User: The target is an ABM domain-containing protein from Novispirillum itersonii, possibly just one domain of it. The binder is an antibody Fv, numbered sequentially along each chain.

Target: MDPVAHAVELSTFRARAGVSPAEIETAYTRIRQEYMPRQPGVIRHDWFCRADGVWVDLLVADSLAAAHQACAGWFDHPATQALMALMEPGSPQMGFWVPGPMPEFLTGG

Starting design: VH: QVQLVQSGAEVKKPGSSVKVSCKASGYTFTDYFIHWVRQAPGQGLEWMGWIFPGTGYTQYNEKFKGRVTITADKSTSTAYMELSSLRSEDTAVYYCARIPNLSFYWGQGTTVTVSS VL: DIQMTQSPSSLSASVGDRVTITCKASQNGSSAVAWYQQKPGKAPKSLISSISNRASGVPSRFSGSGSGTDFTLTISSLQPEDFATYFCQQFGLLTTTFGQGTKVEIK

Here is the predicted structure of the unmutated complex.
Amino acid sequence: MDPVAHAVELSTFRARAGVSPAEIETAYTRIRQEYMPRQPGVIRHDWFCRADGVWVDLLVADSLAAAHQACAGWFDHPATQALMALMEPGSPQMGFWVPGPMPEFLTGG
Amino acid sequence: QVQLVQSGAEVKKPGSSVKVSCKASGYTFTDYFIHWVRQAPGQGLEWMGWIFPGTGYTQYNEKFKGRVTITADKSTSTAYMELSSLRSEDTAVYYCARIPNLSFYWGQGTTVTVSS
Amino acid sequence: DIQMTQSPSSLSASVGDRVTITCKASQNGSSAVAWYQQKPGKAPKSLISSISNRASGVPSRFSGSGSGTDFTLTISSLQPEDFATYFCQQFGLLTTTFGQGTKVEIK
């Protein structure tokens, strides 16, 4: 119905040496079960791994404020802290975006 | 209730080492980061590093690289910070903390004085 | 790393005044900001976590707000016990940085 203006938080990281993809998946599953359902305005939280081992963490929210709040609350929860502990120091990068012009191929569907 | 109780004050000579303990209680020790922060007299707060006791993983402020070691003992729920090759500039109050969390999660502080 | 620039470095105020302290992060991408109160000879005391969440037992006159790179601590009506130094702290995913502090003094 409504092409709601969403905000996106996207972060990237590498796992610490010796951390398996399965450990990262387990940590994300716990976040999906225990943390994200309690975050007002979060529409979607997804994660991906690139062939060279870089992980992408995508959070879609219904406002920039909701995205910031979900990320700010991240530090007070054991599930999110367990994931952060698996990240290689110096590797995390994080950013916030709002919608740009809609590409024509997405609107023609 | 969450408590972080630190070891007592220390007076050290330059070139020596100090190891400060931080005993945690009132929560699951392995679920949360423990950070170490220091404050020289009249100065602001300076982050030194963290440990995640559940894995033993650490990260250190590069300023202290090679001089700081943070460890944890899960059986006693105690974190430790050891700073080696002490200098007079290392005179400070050293805190452990679960940050950024509720107001009750800082240790009481450990004064370390480095003097000849 | 992200640096936090806190302003003002000090201010003088009277009981009852509204006080505003700001922190600015050097780049967008900050995930959490906390605020601490410290009195001489004491450990820092948490006031605000997650930008705007008051810690247990913190009076409602303290509030936090902000987004992006700009964050604010407000004391809506200053009380005698509020004369102290205030620090902001920014967390990225694994990094943490403190502001230099703001000393709130009696006028």

Where does the antibody sit?

Reply: Mainly over the target's stretch from Ala72 to Met94, a largely nonpolar surface of helix and loop, with Arg16 and Val19 alongside. Every structure and outcome here is computed, and none comes from an assay.

User: Each mutant builds on the incumbent, the best design so far. True or false: VH Y57W with VL S49D would favor binding.

Reply: False; the pair is predicted to disfavor it strongly. VH Tyr57 lies against the target's Arg16 and Val19, while framework VL Ser49 has no lasting contact. The mutant cannot be placed reliably, so neither the larger ring nor the new charge can be singled out.

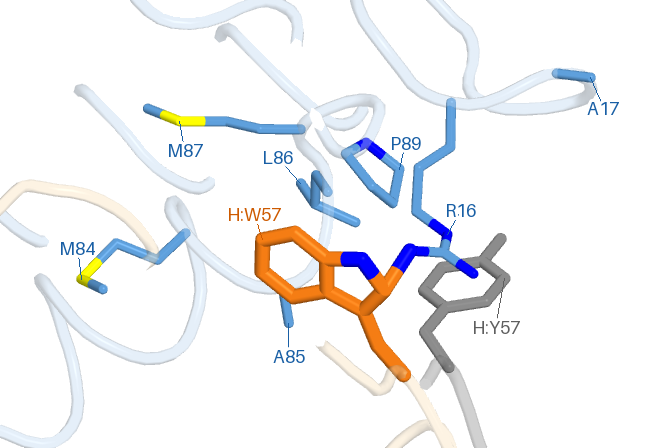
VH Y57W near target Arg16, Ala85 and Leu86, with the old side chain gray, the new one orange and target residues blue. Throughout, dashed lines are the polar contacts of just the one model drawn; the text counts only contacts that most of the models share.

User: Would VH F33K with VL L94G be considered affinity-maturing?

Reply: No, predicted affinity erodes sharply. VH Phe33 covers the target's Gln81, Met84 and Ala85, and VL Leu94 meets Met84, Met87 and Pro92. No dependable pose emerges. Adding charge and removing a side chain could each spoil this greasy patch.

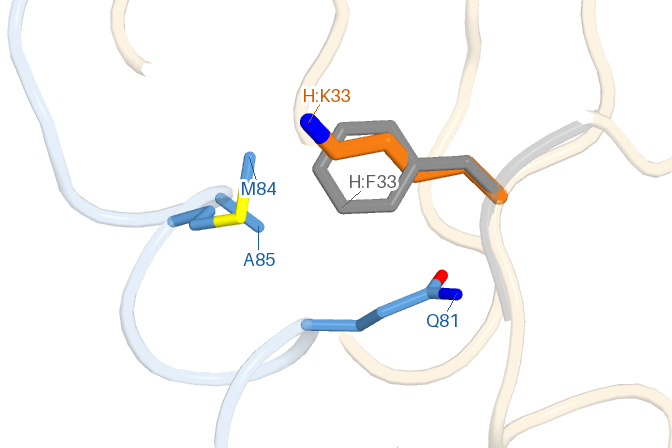
VH F33K with target Gln81, Met84 and Ala85.

User: In which direction do VH F33Y and VL S52T push binding?

Reply: Downward, in the prediction. VH Tyr33 keeps phenylalanine's contacts and adds a hydrogen bond to the backbone of target Ala85. VL Thr52 grazes target Gln69, where serine had no regular partner. These contacts don't explain the decline.

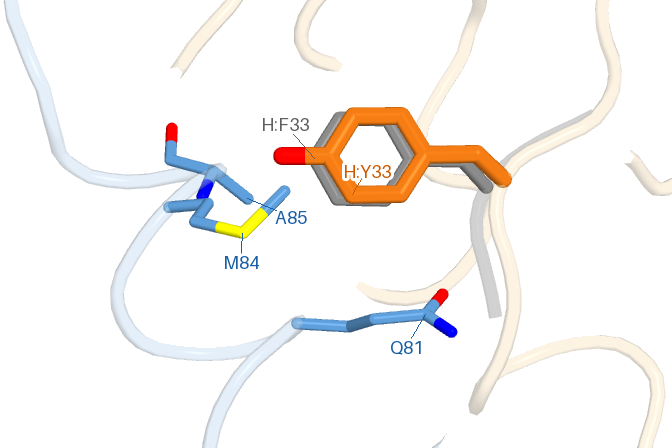
VH F33Y with target Gln81, Met84 and Ala85.

User: True or false: VL L94F alone would favor binding.

Reply: False; modelled binding suffers badly. Leucine nestles among the target's Met84, Met87 and Pro92, whereas phenylalanine yields no trustworthy pose. The rigid ring may be too bulky there.

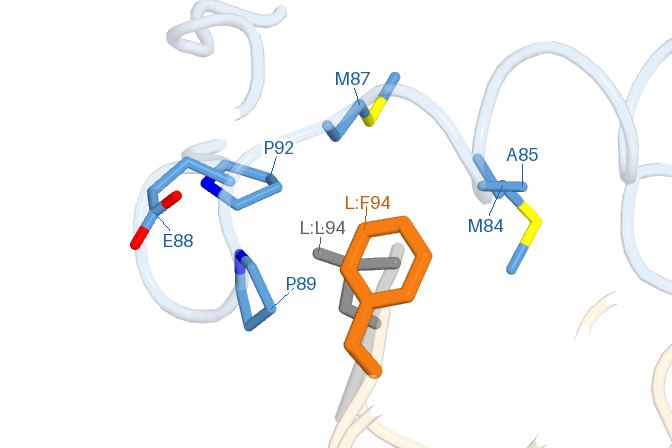
VL L94F among target Met84, Met87 and Pro92.

User: Would VH F33M with VL S52T mature affinity?

Reply: Yes, predicted affinity matures, and this becomes the incumbent. VH Met33 keeps the backbone hydrogen bond to target Gln81 and still touches Gln81 and Met84. It gives up Ala85, which VH Trp50 and Tyr57 pick up. VL Thr52 now hydrogen-bonds to target Gln69. The Tyr33 mutant also has Thr52, so methionine outperforms tyrosine, perhaps through flexibility, but threonine's own contribution is unresolved.

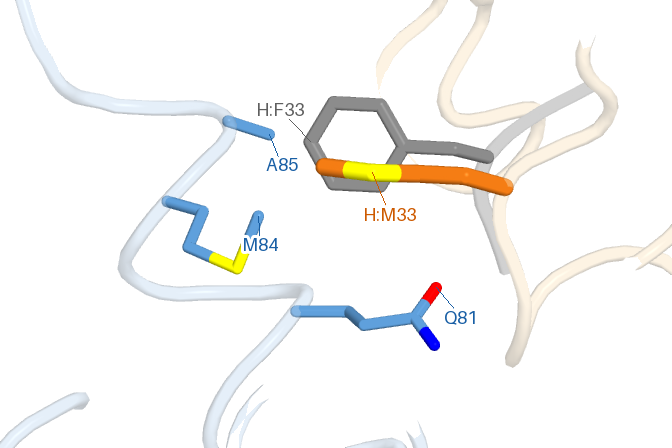
VH F33M with target Gln81, Met84 and Ala85.

User: Which way does VH F52N push binding?

Reply: Downward, by the computation. VH Phe52 spreads over the target's Gln81, Ala82 and Ala85, while asparagine only brushes Gln81 and Ala85. Small alanines leave a flat helix face that probably suits a broad ring better than a short amide.

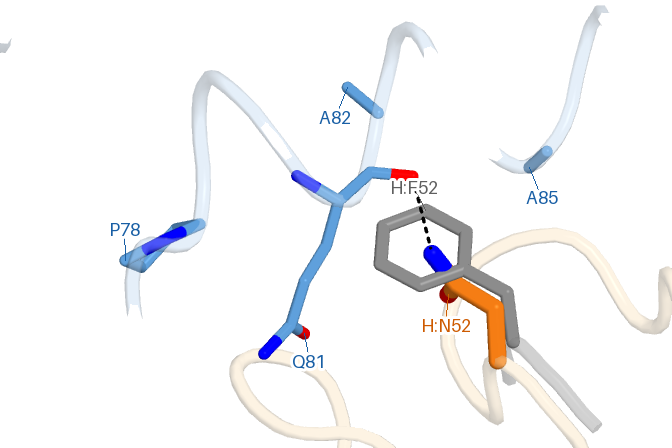
VH F52N with target Gln81, Ala82 and Ala85.

User: True or false: VL L94F would favor binding in the present incumbent.

Reply: False; a large loss is predicted here too. The ring keeps target Met87 and Pro92 and reaches Glu88 and Pro89, but leaves Met84. Neighboring VL Leu93 also loses Met87. Leucine seems to fit a recess that phenylalanine overshoots.

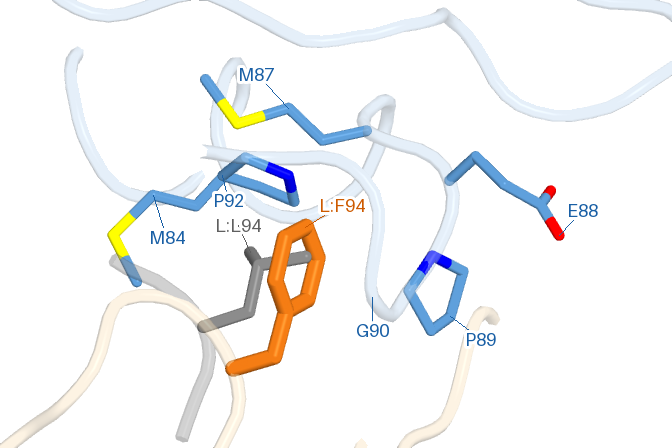
VL L94F with target Met84, Met87, Glu88, Pro89 and Pro92.

User: Is VH T55S affinity-maturing?

Reply: No, predicted affinity stays flat, and the incumbent stands. Threonine and serine both just skim target Ala85, so the missing methyl group probably buries little.

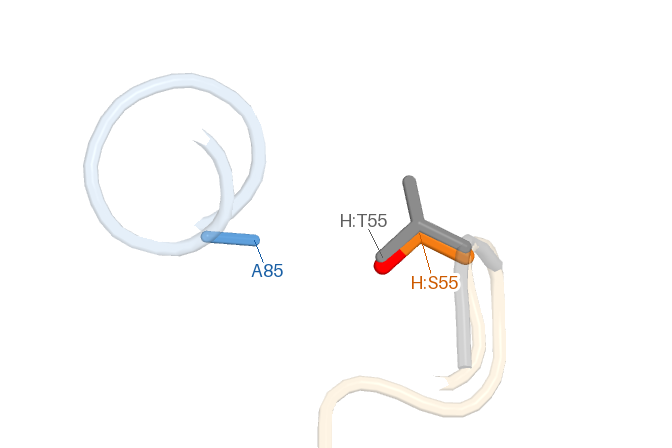
VH T55S beside target Ala85.

User: Where do VH F52A, VL S30N and VL G92L together send binding?

Reply: Steeply downward, in the model. VH Ala52 retains only a faint touch on target Gln81. VL positions 30 and 92, previously marginal, engage more: Asn30 meets the target's Leu64, His68 and Phe96, and Leu92 meets Phe96. The pose shifts, and VH Trp50 and Tyr57 lose target Ala85. Removing the Phe52 ring is a plausible cause, though it isn't isolated.

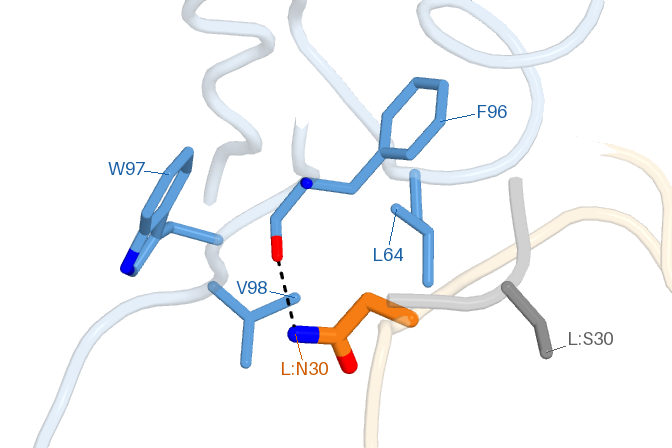
VL S30N near target Leu64, Phe96, Trp97 and Val98, with the old binder laid onto the new pose.

User: True or false: VH F52D would favor binding.

Reply: False; it is expected to disfavor binding severely. The ring's cover over target Gln81, Ala82 and Ala85 gives way to a complex too uncertain to read. Aspartate fares worse than similarly sized asparagine, suggesting that charge against this helix adds a penalty.

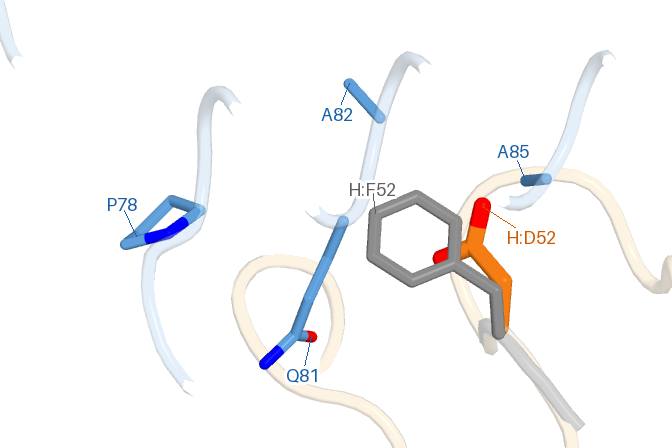
VH F52D with target Gln81, Ala82 and Ala85.

User: Would VH N101L, VH L102Y and VL G92R count as maturation?

Reply: No, computed affinity erodes heavily. In the incumbent, VH Asn101 and the backbone of VH Leu102 hydrogen-bond to target Asp76, and VL Gly92 sits lightly by target Phe75. The mutant has no convincing pose. Crowding or lost polar bonding could be responsible, but the replacements cannot be separated.

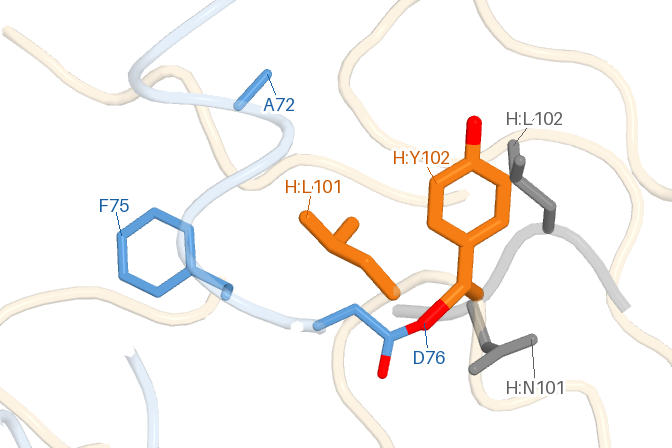
VH N101L and L102Y with target Ala72, Phe75 and Asp76.

User: In which direction do VH Y32L and VH W50L move binding?

Reply: Far downward, as predicted. VH position 32 trades target Pro78 for Gln81, and position 50 loses its hold on Ala85. VH Thr58 also drops its backbone hydrogen bond to target Arg16. Contacts appear elsewhere, but apparently cannot make up for exchanging both aromatic rings for leucines.

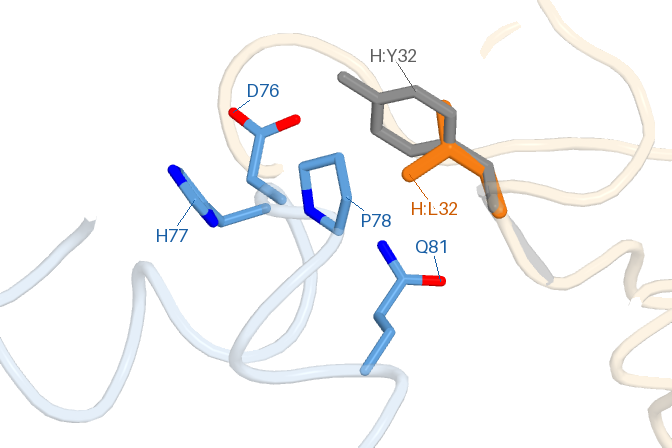
VH Y32L with target Asp76, His77, Pro78 and Gln81.

User: True or false: VH Y32T, Y57F and N101R together would favor binding.

Reply: False; predicted binding is essentially unaffected, so none is kept. VH Thr32 has only a weak touch on target Pro78. VH Phe57 keeps target Arg16 and swaps Ala85 for Val19. VH Arg101 bonds to target Asp76 backbone to backbone, with no salt bridge despite its charge. Either these positions are tolerant or gains and losses cancel.

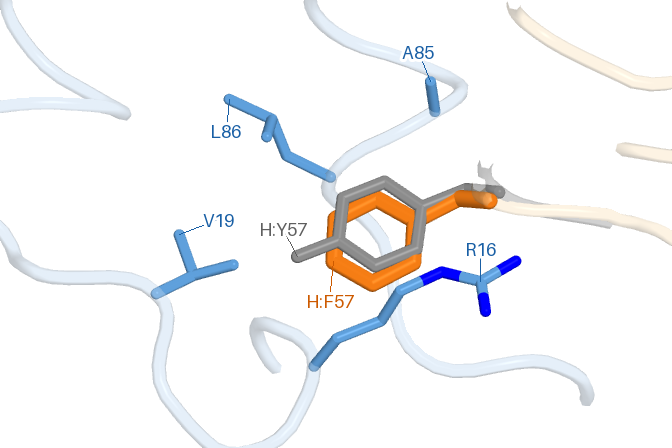
VH Y57F with target Arg16, Val19, Ala85 and Leu86.

User: Would VL S31N be affinity-maturing?

Reply: Yes, it matures predicted affinity and gives a new incumbent. VL Ser31 rests by the target's Cys71 and Met94, whereas asparagine leans against His68 and hydrogen-bonds to it. The longer amide plausibly suits that polar ring. Elsewhere, VH Met33 gains target Ala85, and VL Leu93 moves from target Met87 to Met94.

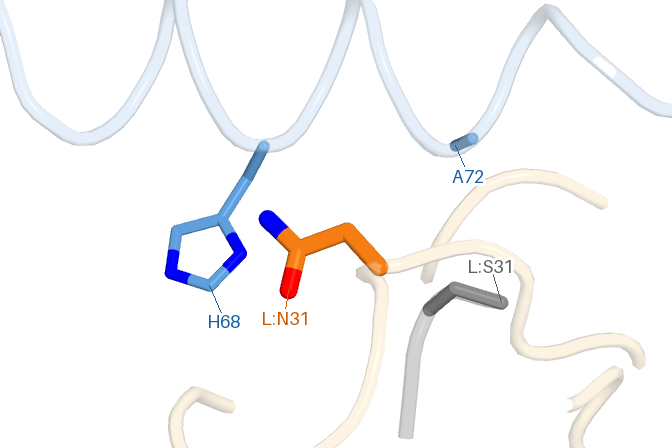
VL S31N with target His68 and Ala72, with the old binder laid onto the new pose.

User: Which way do VH Y57H, I99V and P100L push binding?

Reply: Upward, in the prediction, and all are carried forward. VH His57 keeps target Arg16 but releases Ala85 and Leu86. VH Val99 adds target Asp76 to isoleucine's contact with Phe75, while Leu100, like proline, hardly reaches Asp76. Unchanged VH Arg98 gains a salt bridge to target Asp76, and VH Tyr32 gains His77. CDR-H3 may settle better around the aspartate, though the credit belongs to the group.

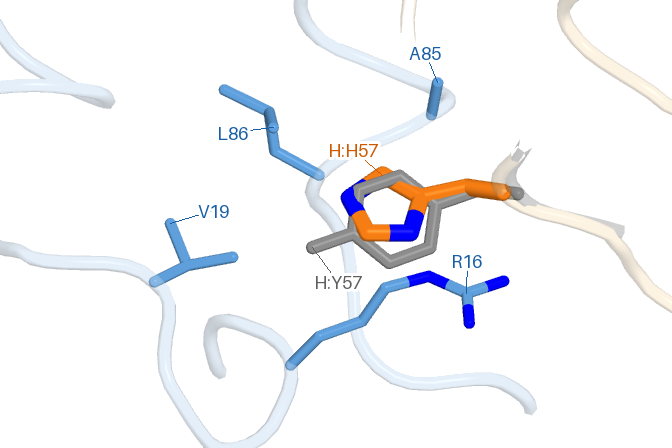
VH Y57H with target Arg16, Val19, Ala85 and Leu86.

User: True or false: VH M33A with VL N31S would favor binding.

Reply: False; it is predicted to disfavor it. VH Ala33 keeps the backbone bond to target Gln81 but cannot reach Met84 or Ala85. VL Ser31 still hydrogen-bonds to target His68. The lost nonpolar contact is the visible cost, although undoing the beneficial asparagine may also matter.

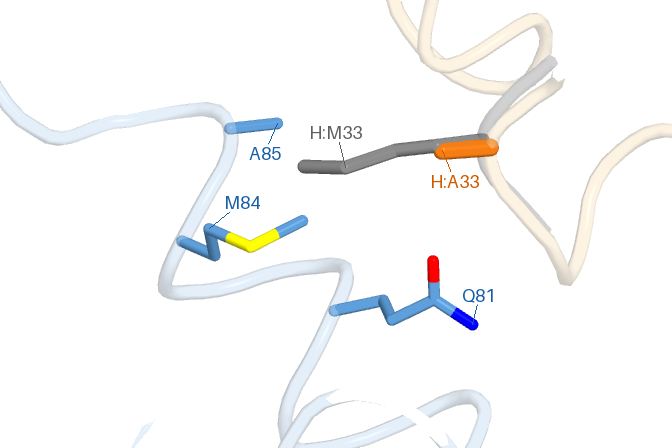
VH M33A with target Gln81, Met84 and Ala85.

User: Would VH M33L with VH V99I mature affinity?

Reply: No, modelled affinity erodes. VH Leu33 keeps target Met84 and the backbone bond, but leans on Gln81 instead of Ala85. VH Ile99 touches target Phe75 and Asp76 just as valine does. Branched leucine may fit less well than methionine, or isoleucine may crowd the loop; the contacts don't settle it.

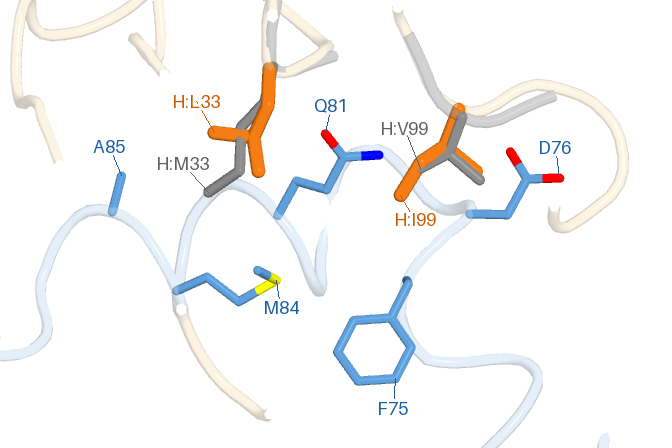
VH M33L and V99I with target Phe75, Asp76, Gln81, Met84 and Ala85.

User: In which direction does VH F52Y push binding?

Reply: Nowhere; predicted binding stays put, as does the incumbent. Tyrosine covers target Gln81, Ala82 and Ala85 as phenylalanine does, suggesting that the ring matters and the hydroxyl is merely tolerated.

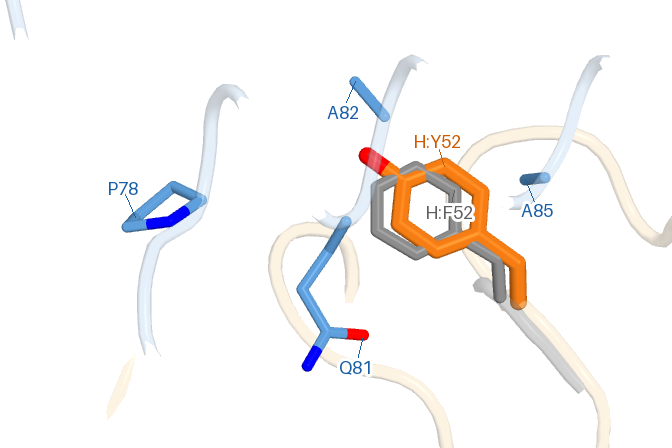
VH F52Y with target Gln81, Ala82 and Ala85.

User: Which design is best overall?

Reply: The one carrying VH F33M, Y57H, I99V and P100L with VL S31N and S52T. It is predicted to bind far better than the start, with a confidently modelled interface.

Final design: VH: QVQLVQSGAEVKKPGSSVKVSCKASGYTFTDYMIHWVRQAPGQGLEWMGWIFPGTGHTQYNEKFKGRVTITADKSTSTAYMELSSLRSEDTAVYYCARVLNLSFYWGQGTTVTVSS VL: DIQMTQSPSSLSASVGDRVTITCKASQNGSNAVAWYQQKPGKAPKSLISSITNRASGVPSRFSGSGSGTDFTLTISSLQPEDFATYFCQQFGLLTTTFGQGTKVEIK

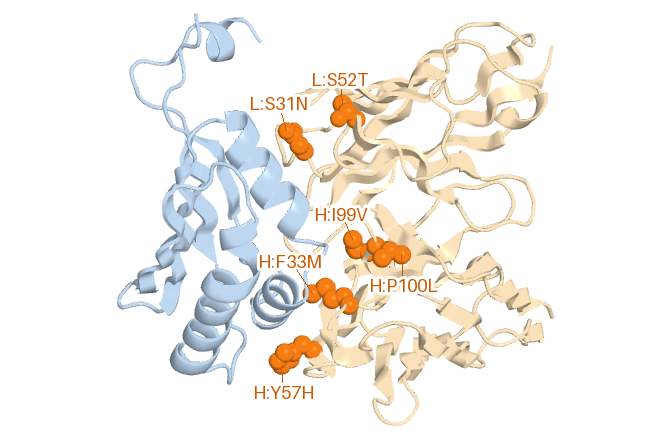
The whole final complex, with the target pale blue, the binder pale orange and side chains that differ from the start as orange spheres.

User: What does this target want from a binder?

Reply: The predictions favor well-fitted nonpolar cover over the target's stretch from Gln81 to Pro92. That means an aromatic ring at VH 52, leucine at VL 94 and, in the combinations tried, methionine at VH 33, with VH Trp50 retained beside target Ala85.

Around that core, they favor asparagine at VL 31 for target His68, and a CDR-H3 that holds target Asp76 through VH Arg98 and the backbone of Asn101 and Leu102. VH Val99, VL Ala32 and VL Phe91 cover target Phe75. VH 55 accepts serine or threonine, and VH 57 can meet target Arg16 with several kinds of ring.

The predictions argue against small or charged residues at VH 52, phenylalanine at VL 94, and replacing both rings at VH 32 and 50 with leucine. Extra hydrogen bonds or peripheral contacts do not reliably help, especially when the nonpolar core gives way.